The target is the RNA-binding protein Hfq from Bacillota.

Target sequence: MKQNISLQDVFLNKSRKDGIGITIFLVNGYQIKGQVKGFDNYTIILESEGKQQLIYKHAISTIIPVKQIDLDN

Starting minibinder sequence: SLSEKAKVFELKGPYVIMFRIKESKADRLVERFEELKKEFPSIKAILVEDAEDDPNYRLVFLIAKDVKEEEYEELIKKAVKIFLEVRAEN

In silico complex, binder last:
């Protein structure tokens, strides 16, 4: 590919598009769970229980998708 | 059957875990993850990317495929433990 493709963007976009939740671990050890509603180069918008949070990427230590359980495939 | 179609969360494609770490520690983290890959054949790739928001940071990805449910939890726990150890090194 001629352009740098951000793996983080691909990962976040698949999570948002497929409705797959993620757990974001912050550098201070706090964790936030929710669904990706949007993101840019610096931030992620996560929705949980009808509330949206803006999370700065520099505060993130780890992102883990929720375990997938596929009972019909 | 409706009873078989319980609502579940789905993750399509490979399982991906992303770690954000200082550039100076990224090589060490990759080294430790290569050791972990020998223990967990389901880990198919370890990839590194510059953090777009801060050039002093790297993103390290573990890509796993065909992971059993029990294996996935153990893999995550060990990967996070390794990450925290590397991040805490002087």
């Amino acid at each position: 590919m001629k352009q740098n493709i951000s793996l983080q963007d691909v990962f976040l976009n698949k999570s948002r598009k497929d409705g797959i939740g993620i757990t974001i671990f912050l550098v201070n050890g706090y964790q936030i769970k929710g669904q990706v509603k949007g993101f840019d180069n610096y931030t992620i918008i996560l929705e949980s229980e009808g509330k949206q949070q803006l999370i700065y990427k520099h505060a993130i230590s780890t992102i883990i998708p929720v375990k997938q359980i596929d009972l019909d495939n | 059957s409706l009873s078989e179609k319980a609502k579940v969360f789905e993750l399509k494609g490979p399982y991906v875990i992303m770690f954000r770490i200082k550039e100076s520690k990224a090589d060490r983290l990759v080294e430790r993850f290569e050791e972990l890959k020998k223990e967990f054949p389901s880990i198919k790739a370890i990839l590194v990317e510059d953090a777009e928001d801060d050039p002093n940071y790297r993103l390290v990805f573990l890509i796993a495929k065909d992971v059993k449910e029990e294996e996935y939890e153990e893999l995550i726990k060990k990967a996070v433990k390794i990450f925290l150890e590397v991040r805490a090194e002087n």

All structures and outcomes described here are computed predictions, and none has been tested in an experiment.

Incorporating F9K is predicted to leave affinity about the same. Phe9, in the binder's first helix, only grazes target Lys67, and the lysine that replaces it finds no steady partner. In this pose the ring seems to have little to lose. The starting design remains the best so far.

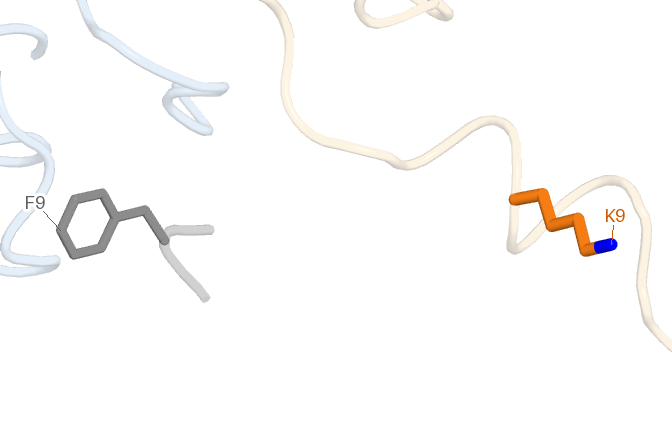
Close-up of F9K with the old binder laid onto the new pose, the old side chain gray and the new one orange; target residues, blue elsewhere, are too distant to be drawn. Here and below, any dashes link polar atoms that lie close in one sampled model; the discussion ignores those that don't recur across predictions.

Note on I76F: predicted binding stays about level. Ile76, in the binder's third helix, rests against target Ile64. Phenylalanine keeps that hydrophobic contact and also reaches target Phe25, while binder Tyr15 settles against target Gln68. There appears to be room for a larger side chain, but the added contacts bring no clear benefit, and Ile76 stays.

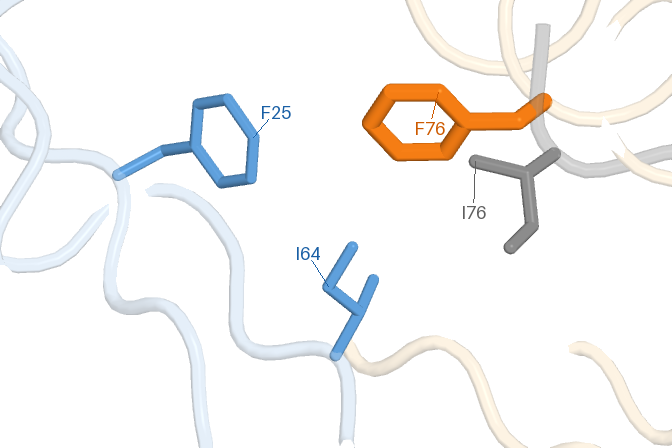
Close-up of I76F with target Phe25 and Ile64.

In terms of predicted binding, pairing Y15H with F61E is a large step backward from the best design so far. Tyr15, in the binder's first strand, only brushes target Gln68, whereas Phe61, in its third strand, lies against target Leu7 and Gln8. The mutated binder cannot be placed on the target with confidence. Putting a charge against a leucine is a plausible cause, although the two mutations are not tested separately. Neither is kept.

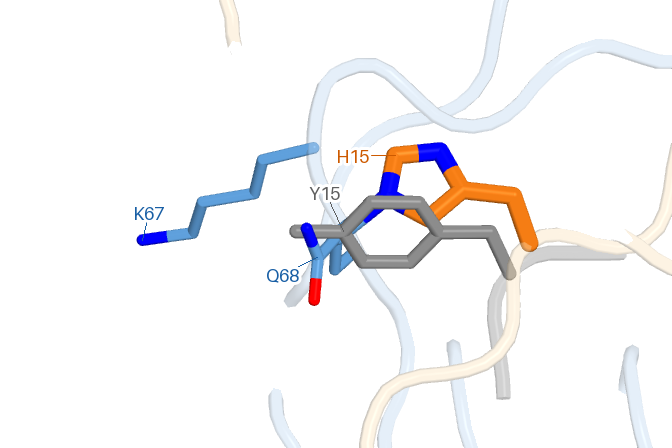
Close-up of Y15H with target Lys67 and Gln68.

The R20T variant is predicted to engage the target far less strongly than the best design so far. Arg20, in the binder's first strand, hydrogen-bonds to the backbone of target Lys57, lies along target His58, Ile60 and Ser61, and pairs backbone to backbone with that serine. With threonine, no reliable pose emerges. A short, branched side chain probably cannot span the surface that arginine covers, and Arg20 is retained.

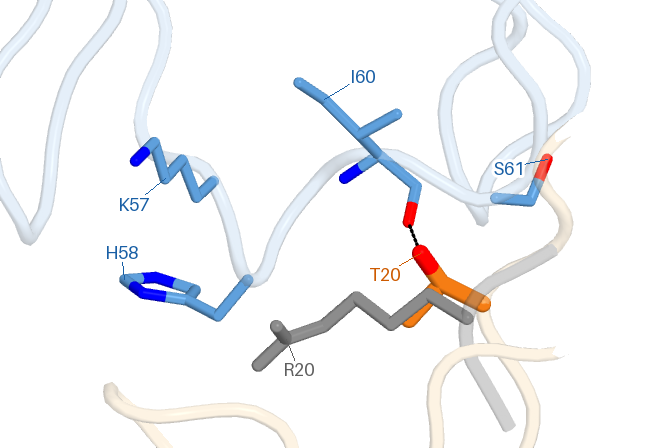
Close-up of R20T with target Lys57, His58, Ile60 and Ser61.

After K12E and I43V, the computed affinity for the target is higher. Both positions lie in binder loops. Lys12 has a glancing contact with target Gln68 that glutamate lacks, and position 43 has no steady target contact before or after. The pose shifts, however, bringing binder Phe9 against Leu7 and Val10 in the target's helix. This hydrophobic packing may explain the gain, but the contacts do not show which mutation causes the shift. Both are carried forward.

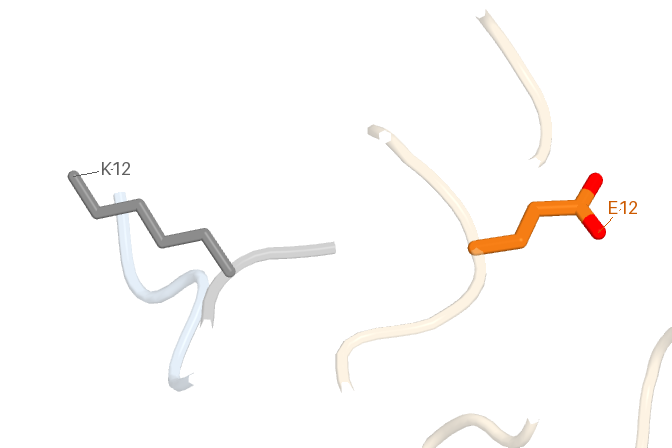
Close-up of K12E with the old binder laid onto the new pose and no target residue near enough to be drawn.

With F9W, modelled binding comes out about equal to that of the best design so far. Binder Phe9 now sits against target Leu7, Val10 and Phe11, and tryptophan trades the leucine for target Lys14. Binder Tyr15 also meets target Lys67, and binder Tyr72 hydrogen-bonds to the backbone of target Pro65. Either aromatic ring seems to suit this largely nonpolar patch, and Phe9 stays.

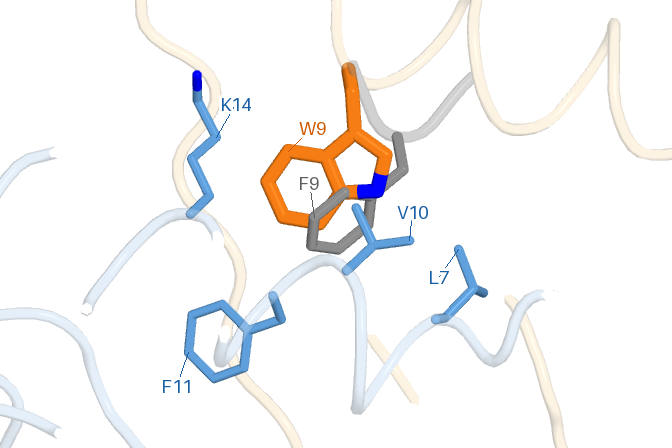
Close-up of F9W with target Leu7, Val10, Phe11 and Lys14.

Incorporating A6P and I76V is expected to reduce affinity. Binder position 6 has no steady target contact with either residue, and valine at binder position 76 still touches target Ile64. The visible loss is at binder Phe9, which leaves target Leu7 and Val10. Proline lacks the backbone amide hydrogen used in helical bonding, so it may disturb the first helix, which carries Phe9, though the smaller valine could also contribute. The candidate is dropped.

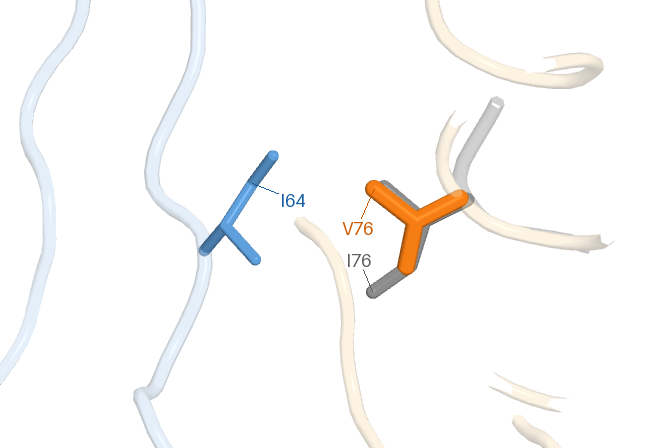
Close-up of I76V with target Ile64.

Note on S3N with Y15L: predicted binding goes down. Position 3, in the binder's first helix, has no lasting target contact in either form. Binder Tyr15 leans on target Gln68, whereas leucine meets target Pro65, and the pose shifts. A tyrosine, with its ring and polar tip, may fit this partly polar stretch better, but its effect cannot be separated from that of S3N. Neither mutation is kept.

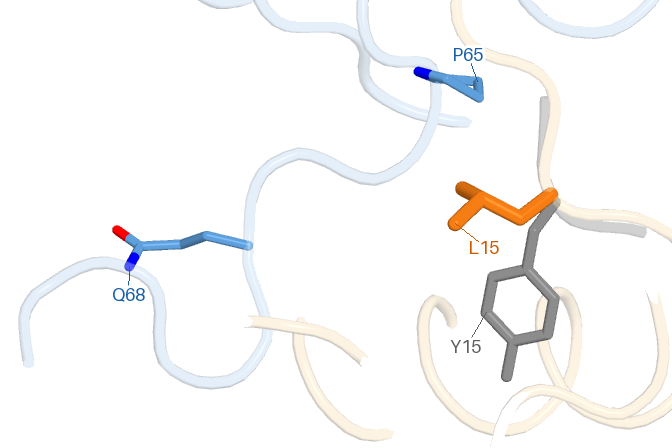
Close-up of Y15L with target Pro65 and Gln68.

In terms of computed binding, the combination of E10R, I17L and I76Q is a step backward from the best design so far. Position 10, in the binder's first helix, makes no steady contact either way. In its first strand, Ile17 skims target Thr62, Ile63 and Ile64, while leucine sits more firmly on Ile64. Binder Gln76 also touches that isoleucine, but offers a polar amide to a hydrocarbon surface. This mismatch is a reasonable, unproven suspect, and all three mutations are discarded.

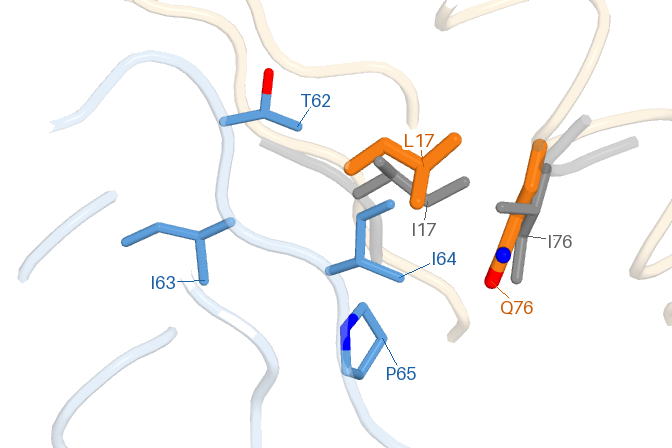
Close-up of I17L and I76Q with target Thr62, Ile63, Ile64 and Pro65.

The E49N variant is modelled as engaging the target much more weakly than the best design so far. Glu49, in the binder's second strand, nestles against target Ser6 and Leu7 and hydrogen-bonds to the backbone of target Leu7 and Gln8. These begin a helix, where exposed amide groups welcome a negative charge. Asparagine is shorter and neutral, which probably explains why this candidate has no dependable pose. Glu49 stays.

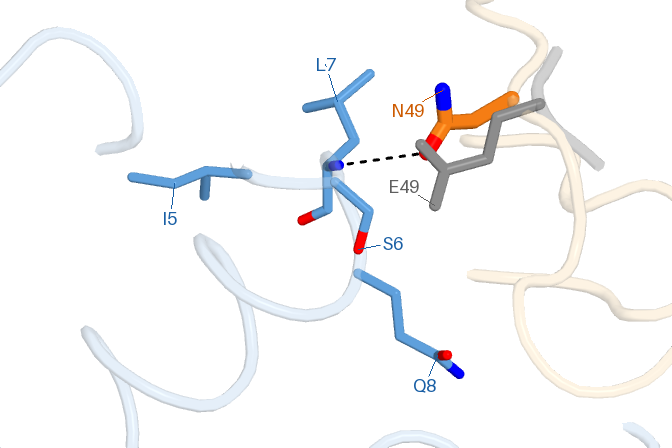
Close-up of E49N with target Ile5, Ser6, Leu7 and Gln8.

After F19S and F83L, the predicted affinity is lower. Phe19, in the binder's first strand, covers target Thr62, whereas serine hardly reaches it or target Ser61. In the binder's third helix, Leu83 keeps the phenylalanine's contact with target Ser61. Farther away, binder Phe9 loses target Val10, binder Glu49 loses its bond to the backbone of target Gln8, and binder Glu52 leaves target Asn41. Removing one or both rings may loosen the wider interface, and both are retained.

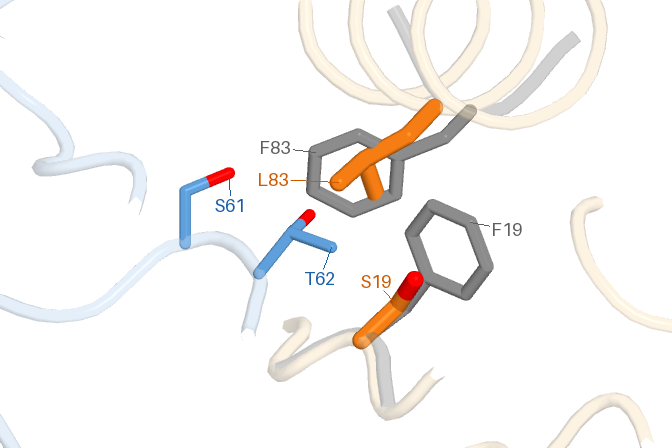
Close-up of F19S and F83L with target Ser61 and Thr62.

With G13A, F33L and E52K, predicted binding comes out far stronger than for the best design so far. Binder positions 13, in a loop, and 33, in the second helix, have no steady target contact before or after. Glu52, in another binder loop, touches target Asn41 but lies near the like charge of target Asp9. Lysine forms a salt bridge with that aspartate and rests on target Gln8 and Asn41.

Elsewhere, binder Tyr15 gains packing and a hydrogen bond at target Pro65, and binder Glu49 gains a hydrogen bond to target Gln8, from which binder Met18 withdraws. Turning repulsion into attraction is the most natural explanation, although no candidate isolates E52K. All three mutations are carried forward.

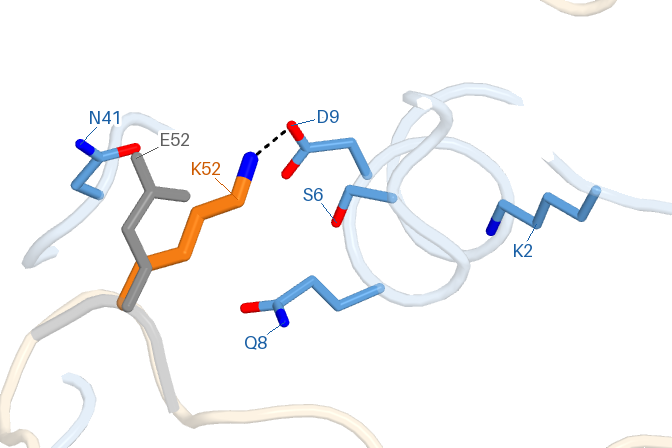
Close-up of E52K with target Lys2, Ser6, Gln8, Asp9 and Asn41.

Incorporating I17V is not expected to alter affinity appreciably. Binder Ile17 only skirts target Thr62, Ile63 and Ile64, and valine does likewise while also brushing target Pro65. Binder Tyr15 loses its hydrogen bond to that proline's backbone, and binder Phe83 leaves target Ser61, apparently at little cost. Ile17 stays.

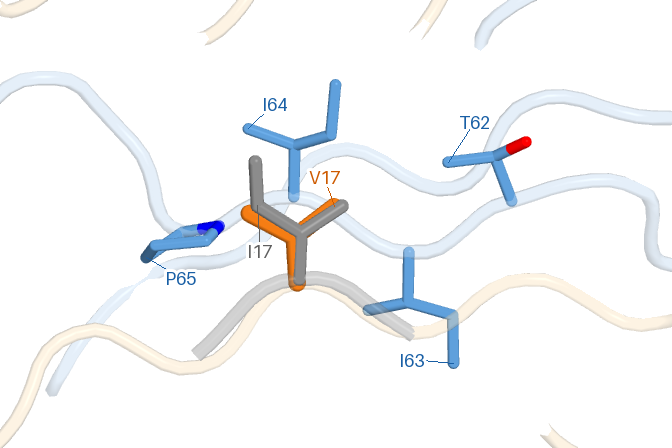
Close-up of I17V with target Thr62, Ile63, Ile64 and Pro65.

Note on K65H: computed binding is essentially unchanged. Neither residue at this binder loop position holds a steady contact with the target, which fits the neutral result. Binder Phe9 picks up target Ile5 and Leu71 without a clear gain, and the mutation is not kept.

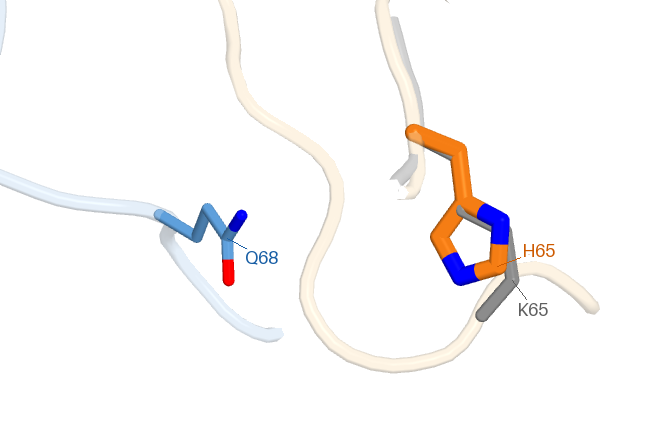
Close-up of K65H with target Gln68.

In terms of modelled binding, D53N is a step backward from the best design so far. Both aspartate and asparagine in this binder loop lie against target Tyr42. However, binder Arg20 loses its packing and hydrogen bond with target Lys57, and binder Glu49 loses a hydrogen bond to target Gln8. Since the mutation preserves size while removing charge, the aspartate's charge may help organize this region, perhaps by positioning Arg20. Asp53 is retained.

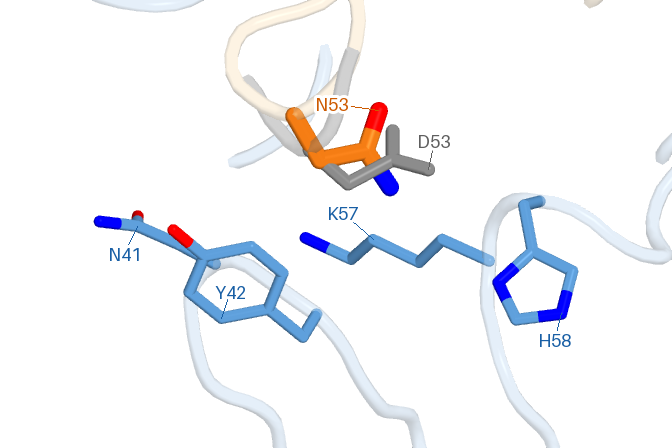
Close-up of D53N with target Asn41, Tyr42, Lys57 and His58.

The variant carrying L11H and F19T is predicted to engage the target far less strongly than the best design so far. Binder loop position 11 has no steady contact in either form. Binder Thr19 still touches target Thr62 and adds hydrogen bonds to it and to the backbone of target Ser61. Binder Met18, Tyr72 and Phe83 gain contacts too, but binder Arg20 leaves target Ile60, and binder Glu49 and Asp50 lose hydrogen bonds to target Gln8.

As in the candidate containing F19S, a small polar residue at position 19 accompanies losses elsewhere. New hydrogen bonds may be a poor exchange for the ring's bulk, though L11H could share the blame. Neither mutation is kept.

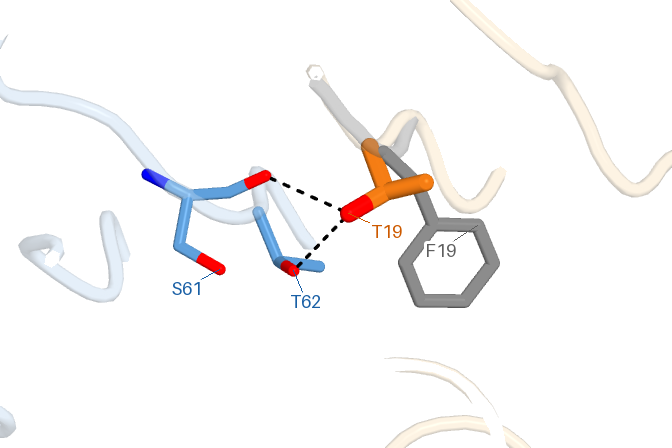
Close-up of F19T with target Ser61 and Thr62.

After E12K, the predicted affinity is much higher. Binder Glu12 has no steady partner, while the restored lysine lightly touches target Asp70. The backbone of binder Ala13 now hydrogen-bonds to that aspartate, binder Phe9 meets target Leu71, and binder Lys5 bonds to the backbone of target Ile5. A positive charge plausibly helps the loop approach this acidic stretch. The earlier gain with K12E may therefore have come from I43V, or the preference at position 12 may have changed with the pose and the later mutations. The reversion is kept.

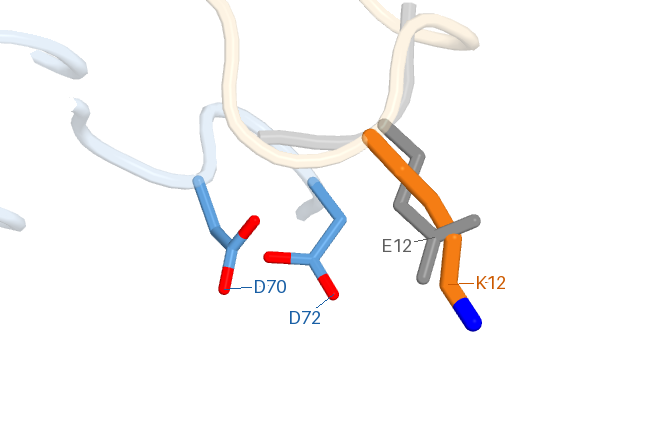
Close-up of E12K with target Asp70 and Asp72.

This candidate is the best design overall. It differs from the start by G13A, F33L, I43V and E52K, and is predicted to bind far better, with a confidently modelled interface.

Final sequence: SLSEKAKVFELKAPYVIMFRIKESKADRLVERLEELKKEFPSVKAILVEDAKDDPNYRLVFLIAKDVKEEEYEELIKKAVKIFLEVRAEN

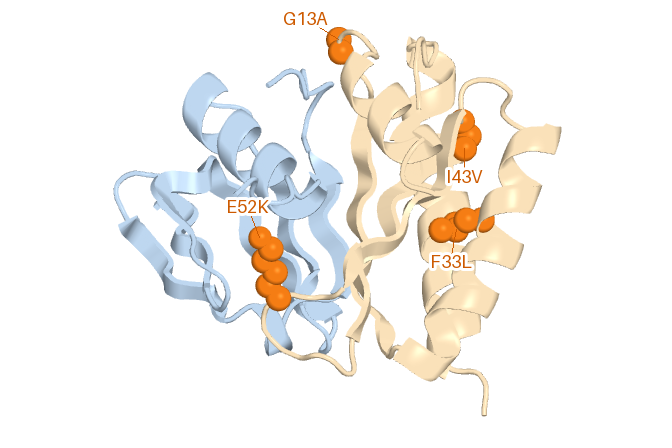
The whole final complex, with the target pale blue, the binder pale orange and the side chains that differ from the start shown as orange spheres.

The predictions favor a binder whose first strand pairs with the target's strand, joining the backbones of binder Met18 and Arg20 to target Ile63 and Ser61. Around that pairing, they favor a long arginine at binder position 20, an aspartate at 53, probably an aromatic ring at 19 over target Thr62, and a sizeable hydrophobic residue at 76, either isoleucine or phenylalanine, against target Ile64.

At the target's helix, the favored binder offers glutamate at 49 to the exposed backbone, lysine at 52 to target Asp9, phenylalanine at 61 to target Leu7, and an aromatic ring at 9 to the nonpolar face. Near the target's C-terminal end, it keeps Tyr15 and, in the final setting, a lysine at 12 beside target Asp70.

The clearest things to avoid are shortening and neutralizing binder Arg20 or Glu49 and removing the charge of binder Asp53. Candidates with several mutations also argue, less directly, against a negative charge facing target Asp9, polar replacements at binder positions 19, 61 and 76, and proline within the first helix. Extra contacts alone do not reliably improve predicted binding, especially when established ones are lost in exchange.